Biochemist: The target is a DUF2922 family protein from Synergistales: MKTFRMKFLTDLGKTFVVSLNYAKETISAAEAEAAMDAVIDNDIFDQALVSIAGAELVDRTVTEIL

The starting antibody Fv, numbered sequentially along each chain, is: VH: QVQLQESGPGLVKPSETLSLTCTVSGGSITNKRDRWGWIRQPPGKGLEWIGSIFYNGRANYNPSLKSRVTISVDTSKNQFSLKMNSMTAADTAVYYCARGILTLDFSSFSILTEYSPYWGQGTLVTVSS VL: QSALTQPPSVSGAPGQRVAISCTGSSANIGYFGSVHWYQQLPRTAPKLLIYGSSKRPSGVPDRFSGSQSGTSASLVITGLQPEDEADYFCQSLDNNFRNVVFGTGTKVTVL

A model of the two together, with the target as the first chain:
Amino acid sequence: MKTFRMKFLTDLGKTFVVSLNYAKETISAAEAEAAMDAVIDNDIFDQALVSIAGAELVDRTVTEIL
Amino acid sequence: QVQLQESGPGLVKPSETLSLTCTVSGGSITNKRDRWGWIRQPPGKGLEWIGSIFYNGRANYNPSLKSRVTISVDTSKNQFSLKMNSMTAADTAVYYCARGILTLDFSSFSILTEYSPYWGQGTLVTVSS
Amino acid sequence: QSALTQPPSVSGAPGQRVAISCTGSSANIGYFGSVHWYQQLPRTAPKLLIYGSSKRPSGVPDRFSGSQSGTSASLVITGLQPEDEADYFCQSLDNNFRNVVFGTGTKVTVL
């Protein structure tokens, strides 16, 4: 299970980050961009989002020692 | 508790414009995550999404219908509307309005998703000369 | 233009299990896609039955279940009852996350 992180620039010049659990192994730049454009265009958050600042797919492994 | 009701003519002549209105009660059209949609169903056939509109007037349309469809919203009346130009017999259908919810997909299968928990009862529009 | 593919019909006797498949192309479900399901009883509006691939709204019996794997989704009805005779539609967003896409529909007949 990976985490997809979407980073947006706000109208106040700050970074707004949205994270989702993601079952697929990869996401293309085109797919990430399409989703993030839809988030901006549909204005689904109270925070005004102006543009894409970045996106990353995080794969974190935890090995339990005890 | 949210209710939607379609209104408009049940009969349209070929080449004329269909105009339908959906009145929303029991809730506000201004919710940021709501998408107000039009869907049609020809008799005995499946569902075809026509388009959806956000409270600020931004709309998305089925690419196959986009050239002749306009959806609009009037937040002061809590209504949204459909205009469809150049009607033909193939456009005879039950027309539904619906409240869609656009949200992040926390199921891990997608990033964004939209589903429609509330539908109007539908109105039959017949295109006949 | 694109629709999600469903079998045209399935049938079962009361008490049996039926399954309805929903499959997409790379443009619809193959890249992204929670799939939602609607029940349409005769001469009524569609009713949301399953959303987010597997979640049931309040009031939907637990004999209805949804699942999704890869580019395919399934609605399962266990303990089939006469009132389950209806049309069932799957639905997703397209790969631009803007346009709603319905499945072709499946008629469930209770024998």

Structural biologist: Every structure and binding outcome here is computed from modeled complexes, not measured.

Biochemist: Consider heavy p.Ser110Asp/heavy p.Ile111Gly/light p.Tyr31Glu. Does it raise, lower or preserve binding?

Structural biologist: It lowers predicted binding, and the complex cannot be modeled confidently. Glycine removes the CDR-H3 side chain that fills a hydrophobic patch of target Phe4, Met6, Leu20, Ile27 and Ala35. The new acids replace residues near target Leu20 and Glu31, plausibly unwelcoming neighbors. Any of the three could contribute.

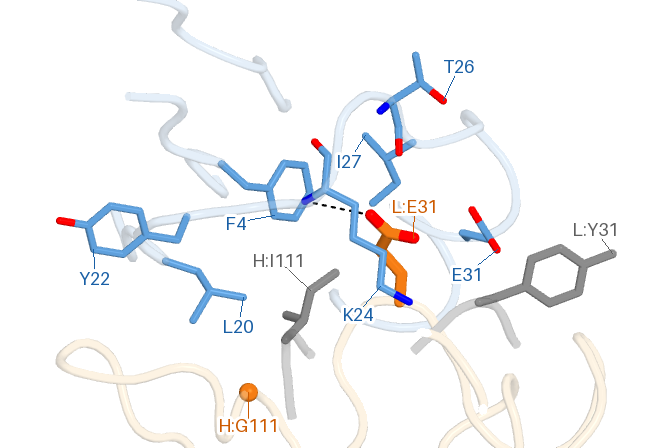
Light p.Tyr31Glu and heavy p.Ile111Gly near target Phe4, Leu20 and Glu31, with old side chains gray, new ones orange and target residues blue. These views use one predicted model apiece and draw its polar contacts as dashes; the discussion ignores those that don't recur across predictions.

Biochemist: What's the binding verdict on light p.Phe32Leu?

Structural biologist: Favorable: stronger predicted binding, so this becomes the incumbent. The CDR-L1 phenylalanine rests against target Ile27 and Glu31, whereas leucine makes no lasting contact. The contacts don't explain the gain.

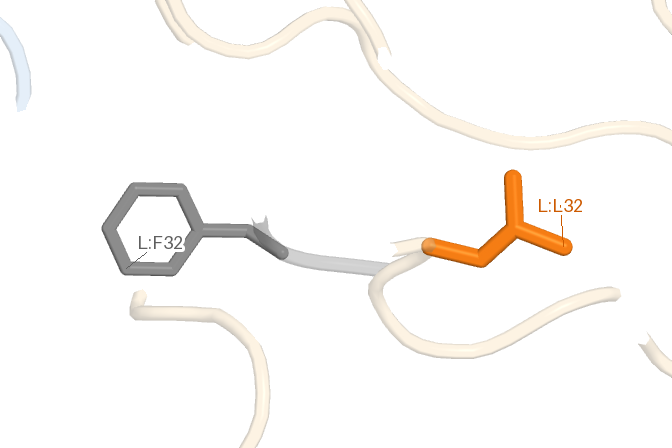
Light p.Phe32Leu, with the old binder overlaid on the new pose and no target residue near enough to draw.

Biochemist: Does light p.Tyr31Ser strengthen the hold on the target?

Structural biologist: No, predicted binding weakens. Tyrosine lies against target Lys24, which serine only grazes. A broad ring probably covers the lysine's long hydrocarbon stem better.

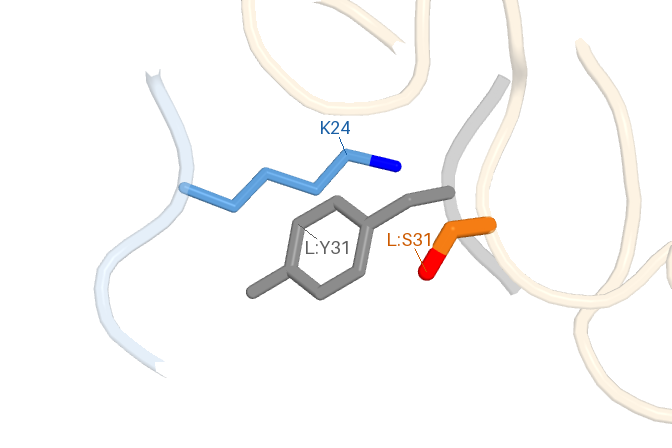
Light p.Tyr31Ser beside target Lys24, with the old binder overlaid on the new pose.

Biochemist: Rate light p.Arg98Asp as a modification.

Structural biologist: Harmful, the prediction says. This CDR-L3 arginine forms a salt bridge with target Asp41. Aspartate loses it and brings negative charge toward an acidic surface, the likely cost. Heavy Lys32 and Phe54 also leave target Asp43.

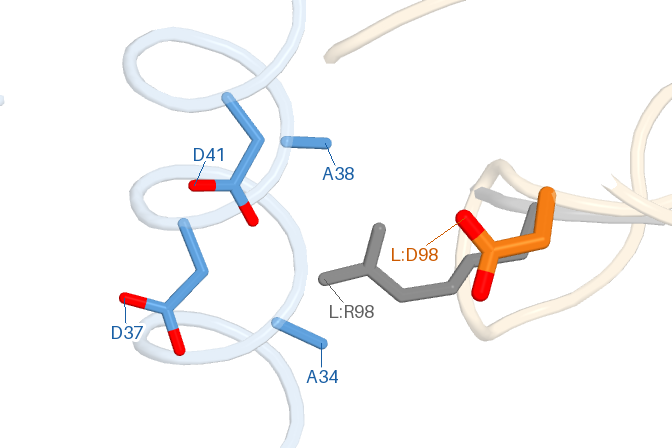
Light p.Arg98Asp near target Asp37, Ala38 and Asp41.

Biochemist: Is the heavy p.Lys32Met variant a weaker or stronger partner?

Structural biologist: Weaker, in the model. Both side chains reach from CDR-H1 to target Asp43, but methionine is neutral. I infer that this acidic loop favors positive charge as well as shape.

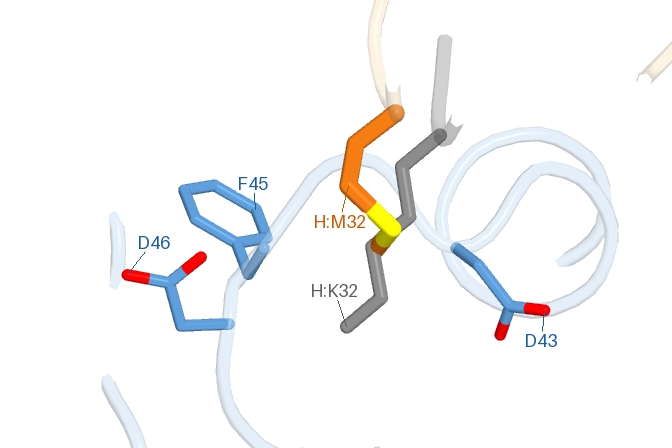
Heavy p.Lys32Met near target Asp43, Phe45 and Asp46.

Biochemist: Consider heavy p.Asp105Gln. Which way does binding move?

Structural biologist: Down, by prediction. Aspartate only brushes target Leu20, while glutamine contacts Leu20 and Asn21 and hydrogen-bonds to the latter's backbone. However, neighboring heavy Leu104 loses target Val18, and heavy Phe106 loses target Leu20. The new contacts may come at the expense of CDR-H3's overall fit.

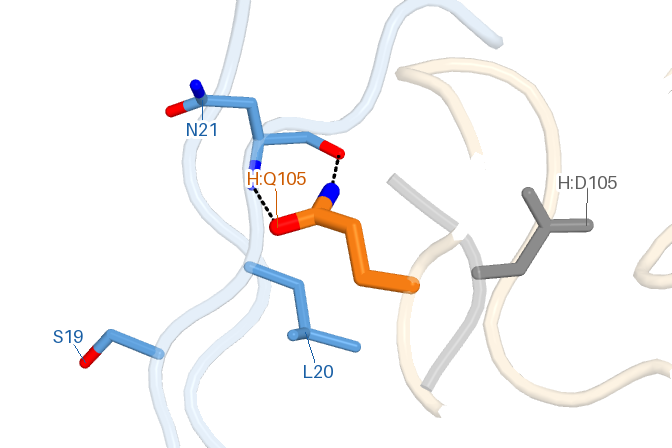
Heavy p.Asp105Gln beside target Ser19, Leu20 and Asn21.

Biochemist: What's the verdict on heavy p.Phe54Glu?

Structural biologist: Unfavorable: much weaker predicted binding. The CDR-H2 ring sits against target Asn42 and Asp43, but glutamate scarcely reaches Asn42. Lost packing and repulsion from nearby target aspartates probably add up.

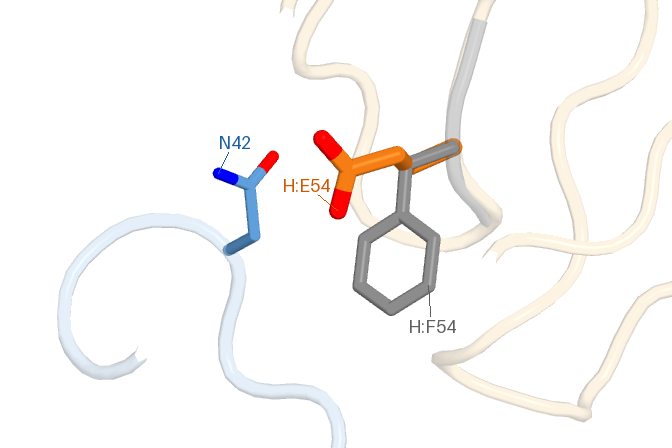
Heavy p.Phe54Glu beside target Asn42, with the old binder overlaid on the new pose.

Biochemist: Does heavy p.Leu102Val/p.Asp105Ala/p.Leu112Ile strengthen the grip?

Structural biologist: No, modeled binding falls sharply. Valine keeps target Asn42 and Ile44, isoleucine keeps Ala38 and Val39 while adding Asn42, and alanine loses a marginal contact. Yet heavy Leu104 comes away from target Val18 and Phe45. Branching near the backbone, or losing the aspartate, might reshape CDR-H3.

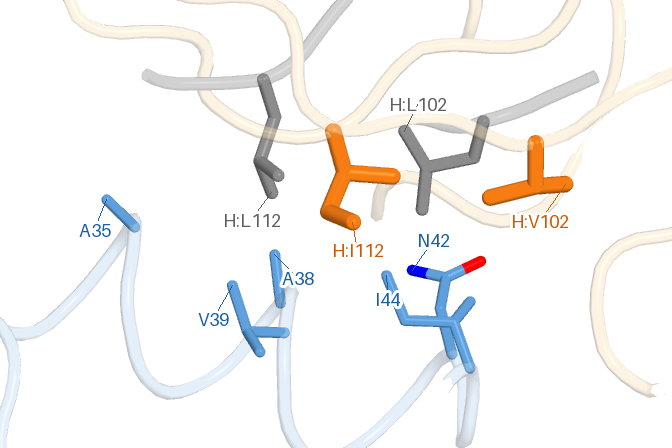
Heavy p.Leu112Ile/p.Leu102Val near target Ala38, Val39, Asn42 and Ile44.

Biochemist: Rate heavy p.Tyr55Lys/p.Arg58Lys/p.Phe106Arg.

Structural biologist: Highly beneficial, as predicted, and it becomes the incumbent, retaining light Leu32. In CDR-H2, Lys55 turns tyrosine's hydrogen bond with target Asp43 into a salt bridge, and Lys58 preserves the bridge to target Asp41. Heavy Arg106 contacts target Leu20, as phenylalanine does, and heavy Arg33 gains a backbone hydrogen bond with target Asn42. Better charge matching is plausible, though no single mutation can take the credit.

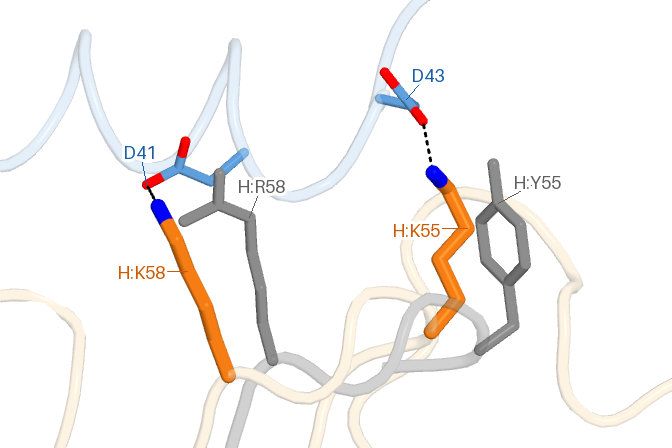
Heavy p.Arg58Lys/p.Tyr55Lys beside target Asp41 and Asp43.

Biochemist: Is heavy p.Lys55Gly/heavy p.Thr103Gly/light p.Asn99Ser a weaker or stronger partner?

Structural biologist: Much weaker, the model suggests. Heavy position 55 loses its salt bridge to target Asp43, although heavy Lys32 picks one up. The other two positions have no consistent target contact before or after. Two glycines may also loosen the loops.

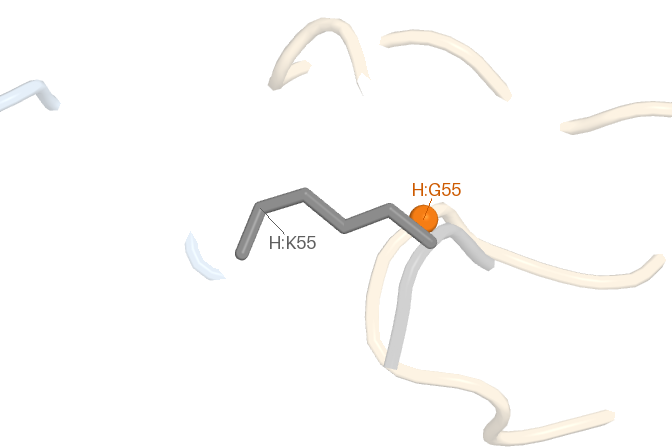
Heavy p.Lys55Gly, with the old binder overlaid on the new pose and no target residue near enough to draw.

Biochemist: Consider heavy p.Asn56Ser/heavy p.Ile111Pro/light p.Tyr31Ser. What happens to binding?

Structural biologist: It drops steeply in the prediction. Proline keeps target Phe4, Ile27 and Ala35 but misses Met6 and Leu20, apparently underfilling the patch. Light Ser31, already unfavorable alone, only skims target Lys24 and Glu31. Heavy Ser56 loses a faint contact with target Asp41, and the heavy Lys55 salt bridge disappears.

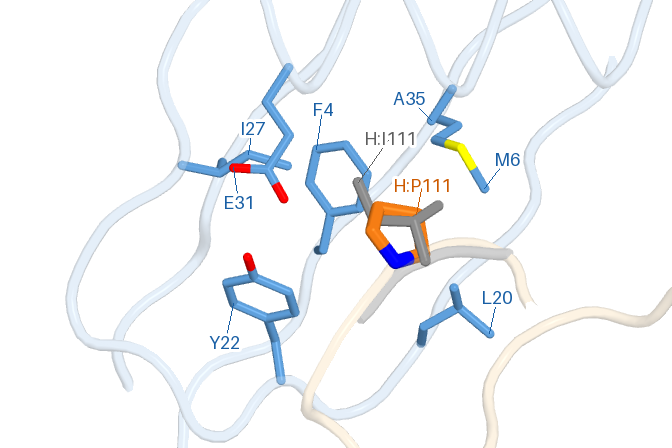
Heavy p.Ile111Pro among target Phe4, Met6, Leu20, Ile27 and Ala35.

Biochemist: What's the binding verdict on heavy p.Ser108Thr?

Structural biologist: Unfavorable: weaker computed binding. The backbone hydrogen bond with target Ala23 and the contact with Met1 survive, but threonine touches target Asn21 instead of Tyr22. Its extra methyl may fit poorly where CDR-H3 runs so close to the target's backbone.

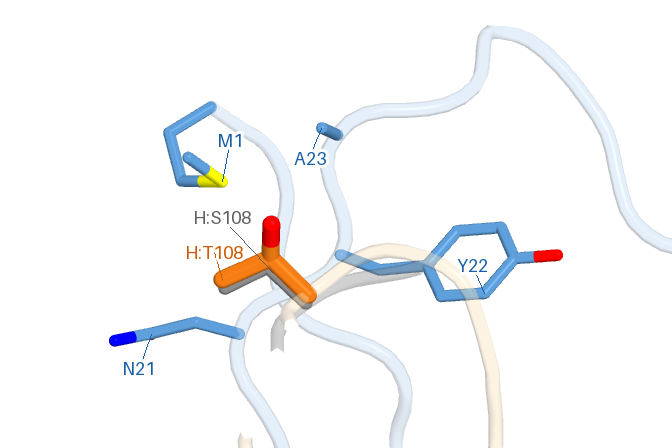
Heavy p.Ser108Thr beside target Met1, Asn21, Tyr22 and Ala23.

Biochemist: Does heavy p.Phe54Leu/p.Arg106Lys/p.Ile111Val tighten the hold?

Structural biologist: No, it is expected to weaken. Leucine keeps target Asn42 and adds Asp41, but lysine loses Leu20 and the shorter valine loses Ile27. Even conservative substitutions seem to thin the hydrophobic packing, though their separate effects are unknown.

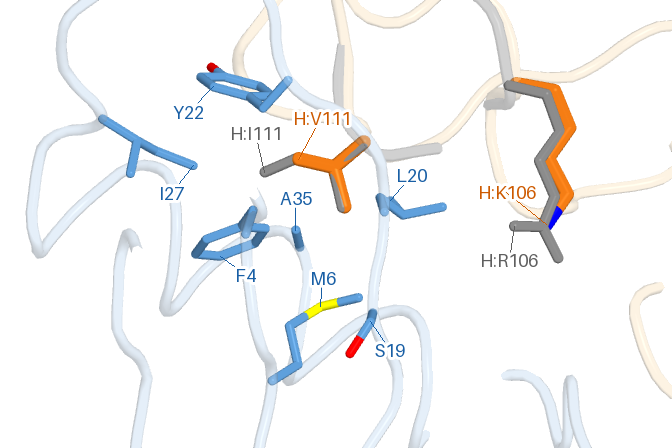
Heavy p.Ile111Val/p.Arg106Lys near target Phe4, Met6, Leu20 and Ile27.

Biochemist: Rate heavy p.Arg35Tyr/p.Arg106Phe/p.Ile111Phe.

Structural biologist: Very harmful, by prediction, with no dependable pose to inspect. It replaces the CDR-H1 arginine that hydrogen-bonds to target Asn42 and removes the charge beside target Leu20. A rigid ring might also crowd the patch that isoleucine fills.

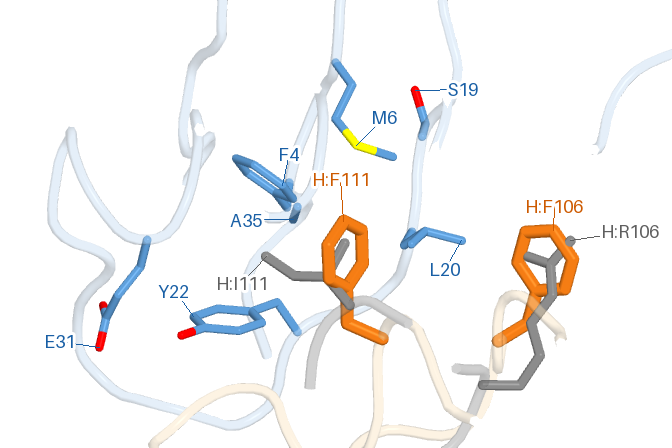
Heavy p.Ile111Phe/p.Arg106Phe near target Phe4, Met6, Leu20 and Ala35.

Biochemist: Is heavy p.Arg35Tyr/p.Asn56Asp/p.Lys58Glu a weaker or stronger partner?

Structural biologist: Far weaker, as modeled, and its placement is uncertain. The arginine bonding to target Asn42 goes again, and both positions near target Asp41 become acidic, including its lysine partner. Repulsion is a reasonable guess.

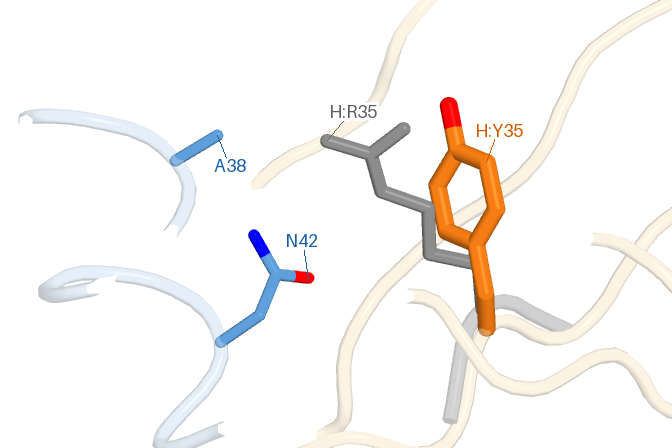
Heavy p.Arg35Tyr near target Ala38 and Asn42, with the variant overlaid on the earlier design's pose.

Biochemist: Consider heavy p.Lys58Arg/p.Leu104Phe/p.Ile111Leu. Does it raise, lower or preserve binding?

Structural biologist: It greatly lowers predicted binding. Phenylalanine adds target Met6 to leucine's contacts with Val18, Leu20 and Phe45, while heavy Leu111 trades target Met6 for Tyr22. Arginine hydrogen-bonds to the backbone of target Asp41 instead of forming a salt bridge, and heavy Lys55 loses target Asp43. Repacking the hydrophobic contacts may disturb the charged ones.

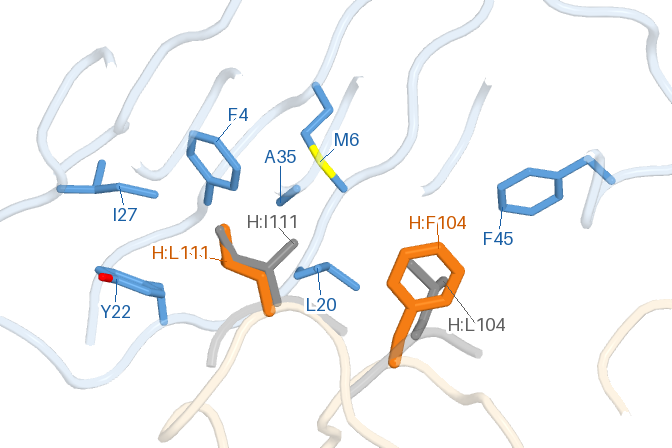
Heavy p.Ile111Leu/p.Leu104Phe among target Met6, Leu20, Tyr22 and Phe45.

Biochemist: What's the verdict on light p.Tyr31His?

Structural biologist: Indifferent: no real predicted change, so the incumbent stays. Histidine lies against target Lys24 just as tyrosine does. Given serine's result, a ring seems to matter more than a hydroxyl.

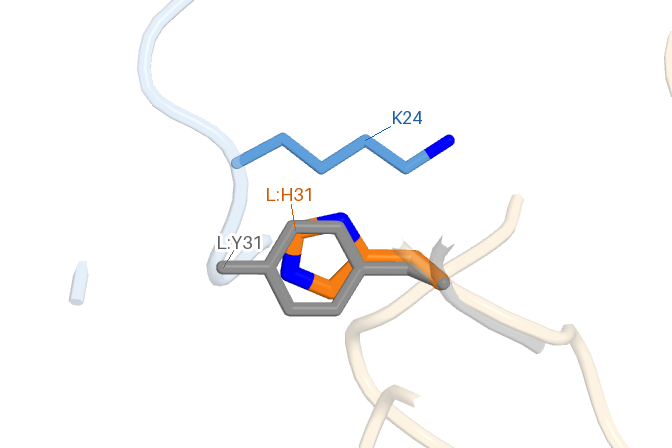
Light p.Tyr31His beside target Lys24.

Biochemist: Does heavy p.Lys32Glu/heavy p.Leu112Phe/light p.Phe97His strengthen binding?

Structural biologist: No, predicted binding is far weaker, and no reliable arrangement emerges. Glutamate replaces the incumbent's salt-bridge partner for target Asp46. Phenylalanine may overcrowd leucine's place against target Ala35 and Val39, while histidine puts a more polar ring where light Phe97 covers target Glu31, Ala34 and Ala35. Their shares cannot be separated.

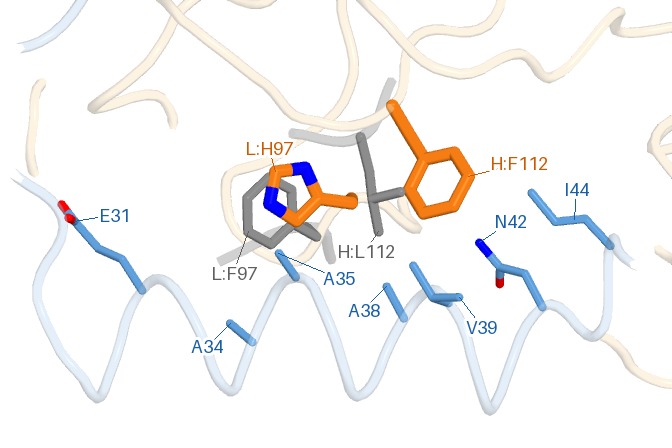
Heavy p.Leu112Phe and light p.Phe97His near target Ala34, Ala35, Ala38 and Val39.

Biochemist: Which candidate is best overall?

Structural biologist: The incumbent carrying light p.Phe32Leu and heavy p.Tyr55Lys/p.Arg58Lys/p.Phe106Arg. It has a confidently modeled interface and is predicted to bind far better than the starting antibody.

Its sequence is: VH: QVQLQESGPGLVKPSETLSLTCTVSGGSITNKRDRWGWIRQPPGKGLEWIGSIFKNGKANYNPSLKSRVTISVDTSKNQFSLKMNSMTAADTAVYYCARGILTLDRSSFSILTEYSPYWGQGTLVTVSS VL: QSALTQPPSVSGAPGQRVAISCTGSSANIGYLGSVHWYQQLPRTAPKLLIYGSSKRPSGVPDRFSGSQSGTSASLVITGLQPEDEADYFCQSLDNNFRNVVFGTGTKVTVL

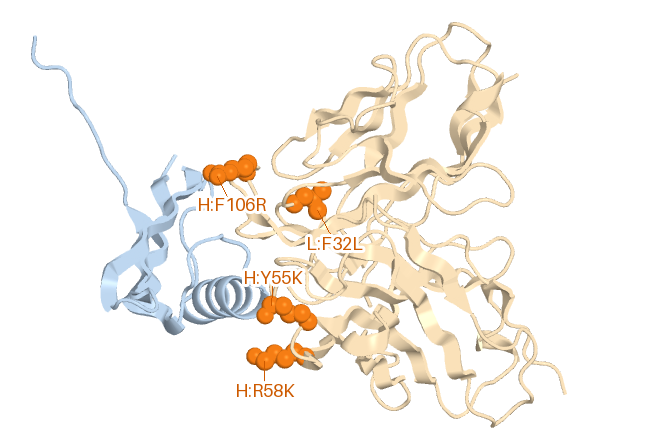
The whole final complex, with the target pale blue, the binder pale orange and side chains differing from the start as orange spheres.

Biochemist: So what does this target want from a binder?

Structural biologist: The predictions favor positive charge facing target Asp41, Asp43 and Asp46, supplied by heavy Lys58, Lys55 and Lys32. Light Arg98 is worth keeping, as are heavy Arg35 and Phe54 at target Asn42.

They also favor closely fitted aliphatic side chains in CDR-H3: heavy Ile111 in the patch around target Phe4, Met6 and Leu20, supported by heavy Leu102, Leu104 and Leu112, although changes to these four come only in combinations. Around that core, they prefer a small serine at heavy 108, a ring at light 31 against target Lys24, and leucine over phenylalanine at light 32.

They disfavor acids facing the target's aspartates, shrinking or reshaping the hydrophobic core, and adding a contact that costs neighboring residues theirs.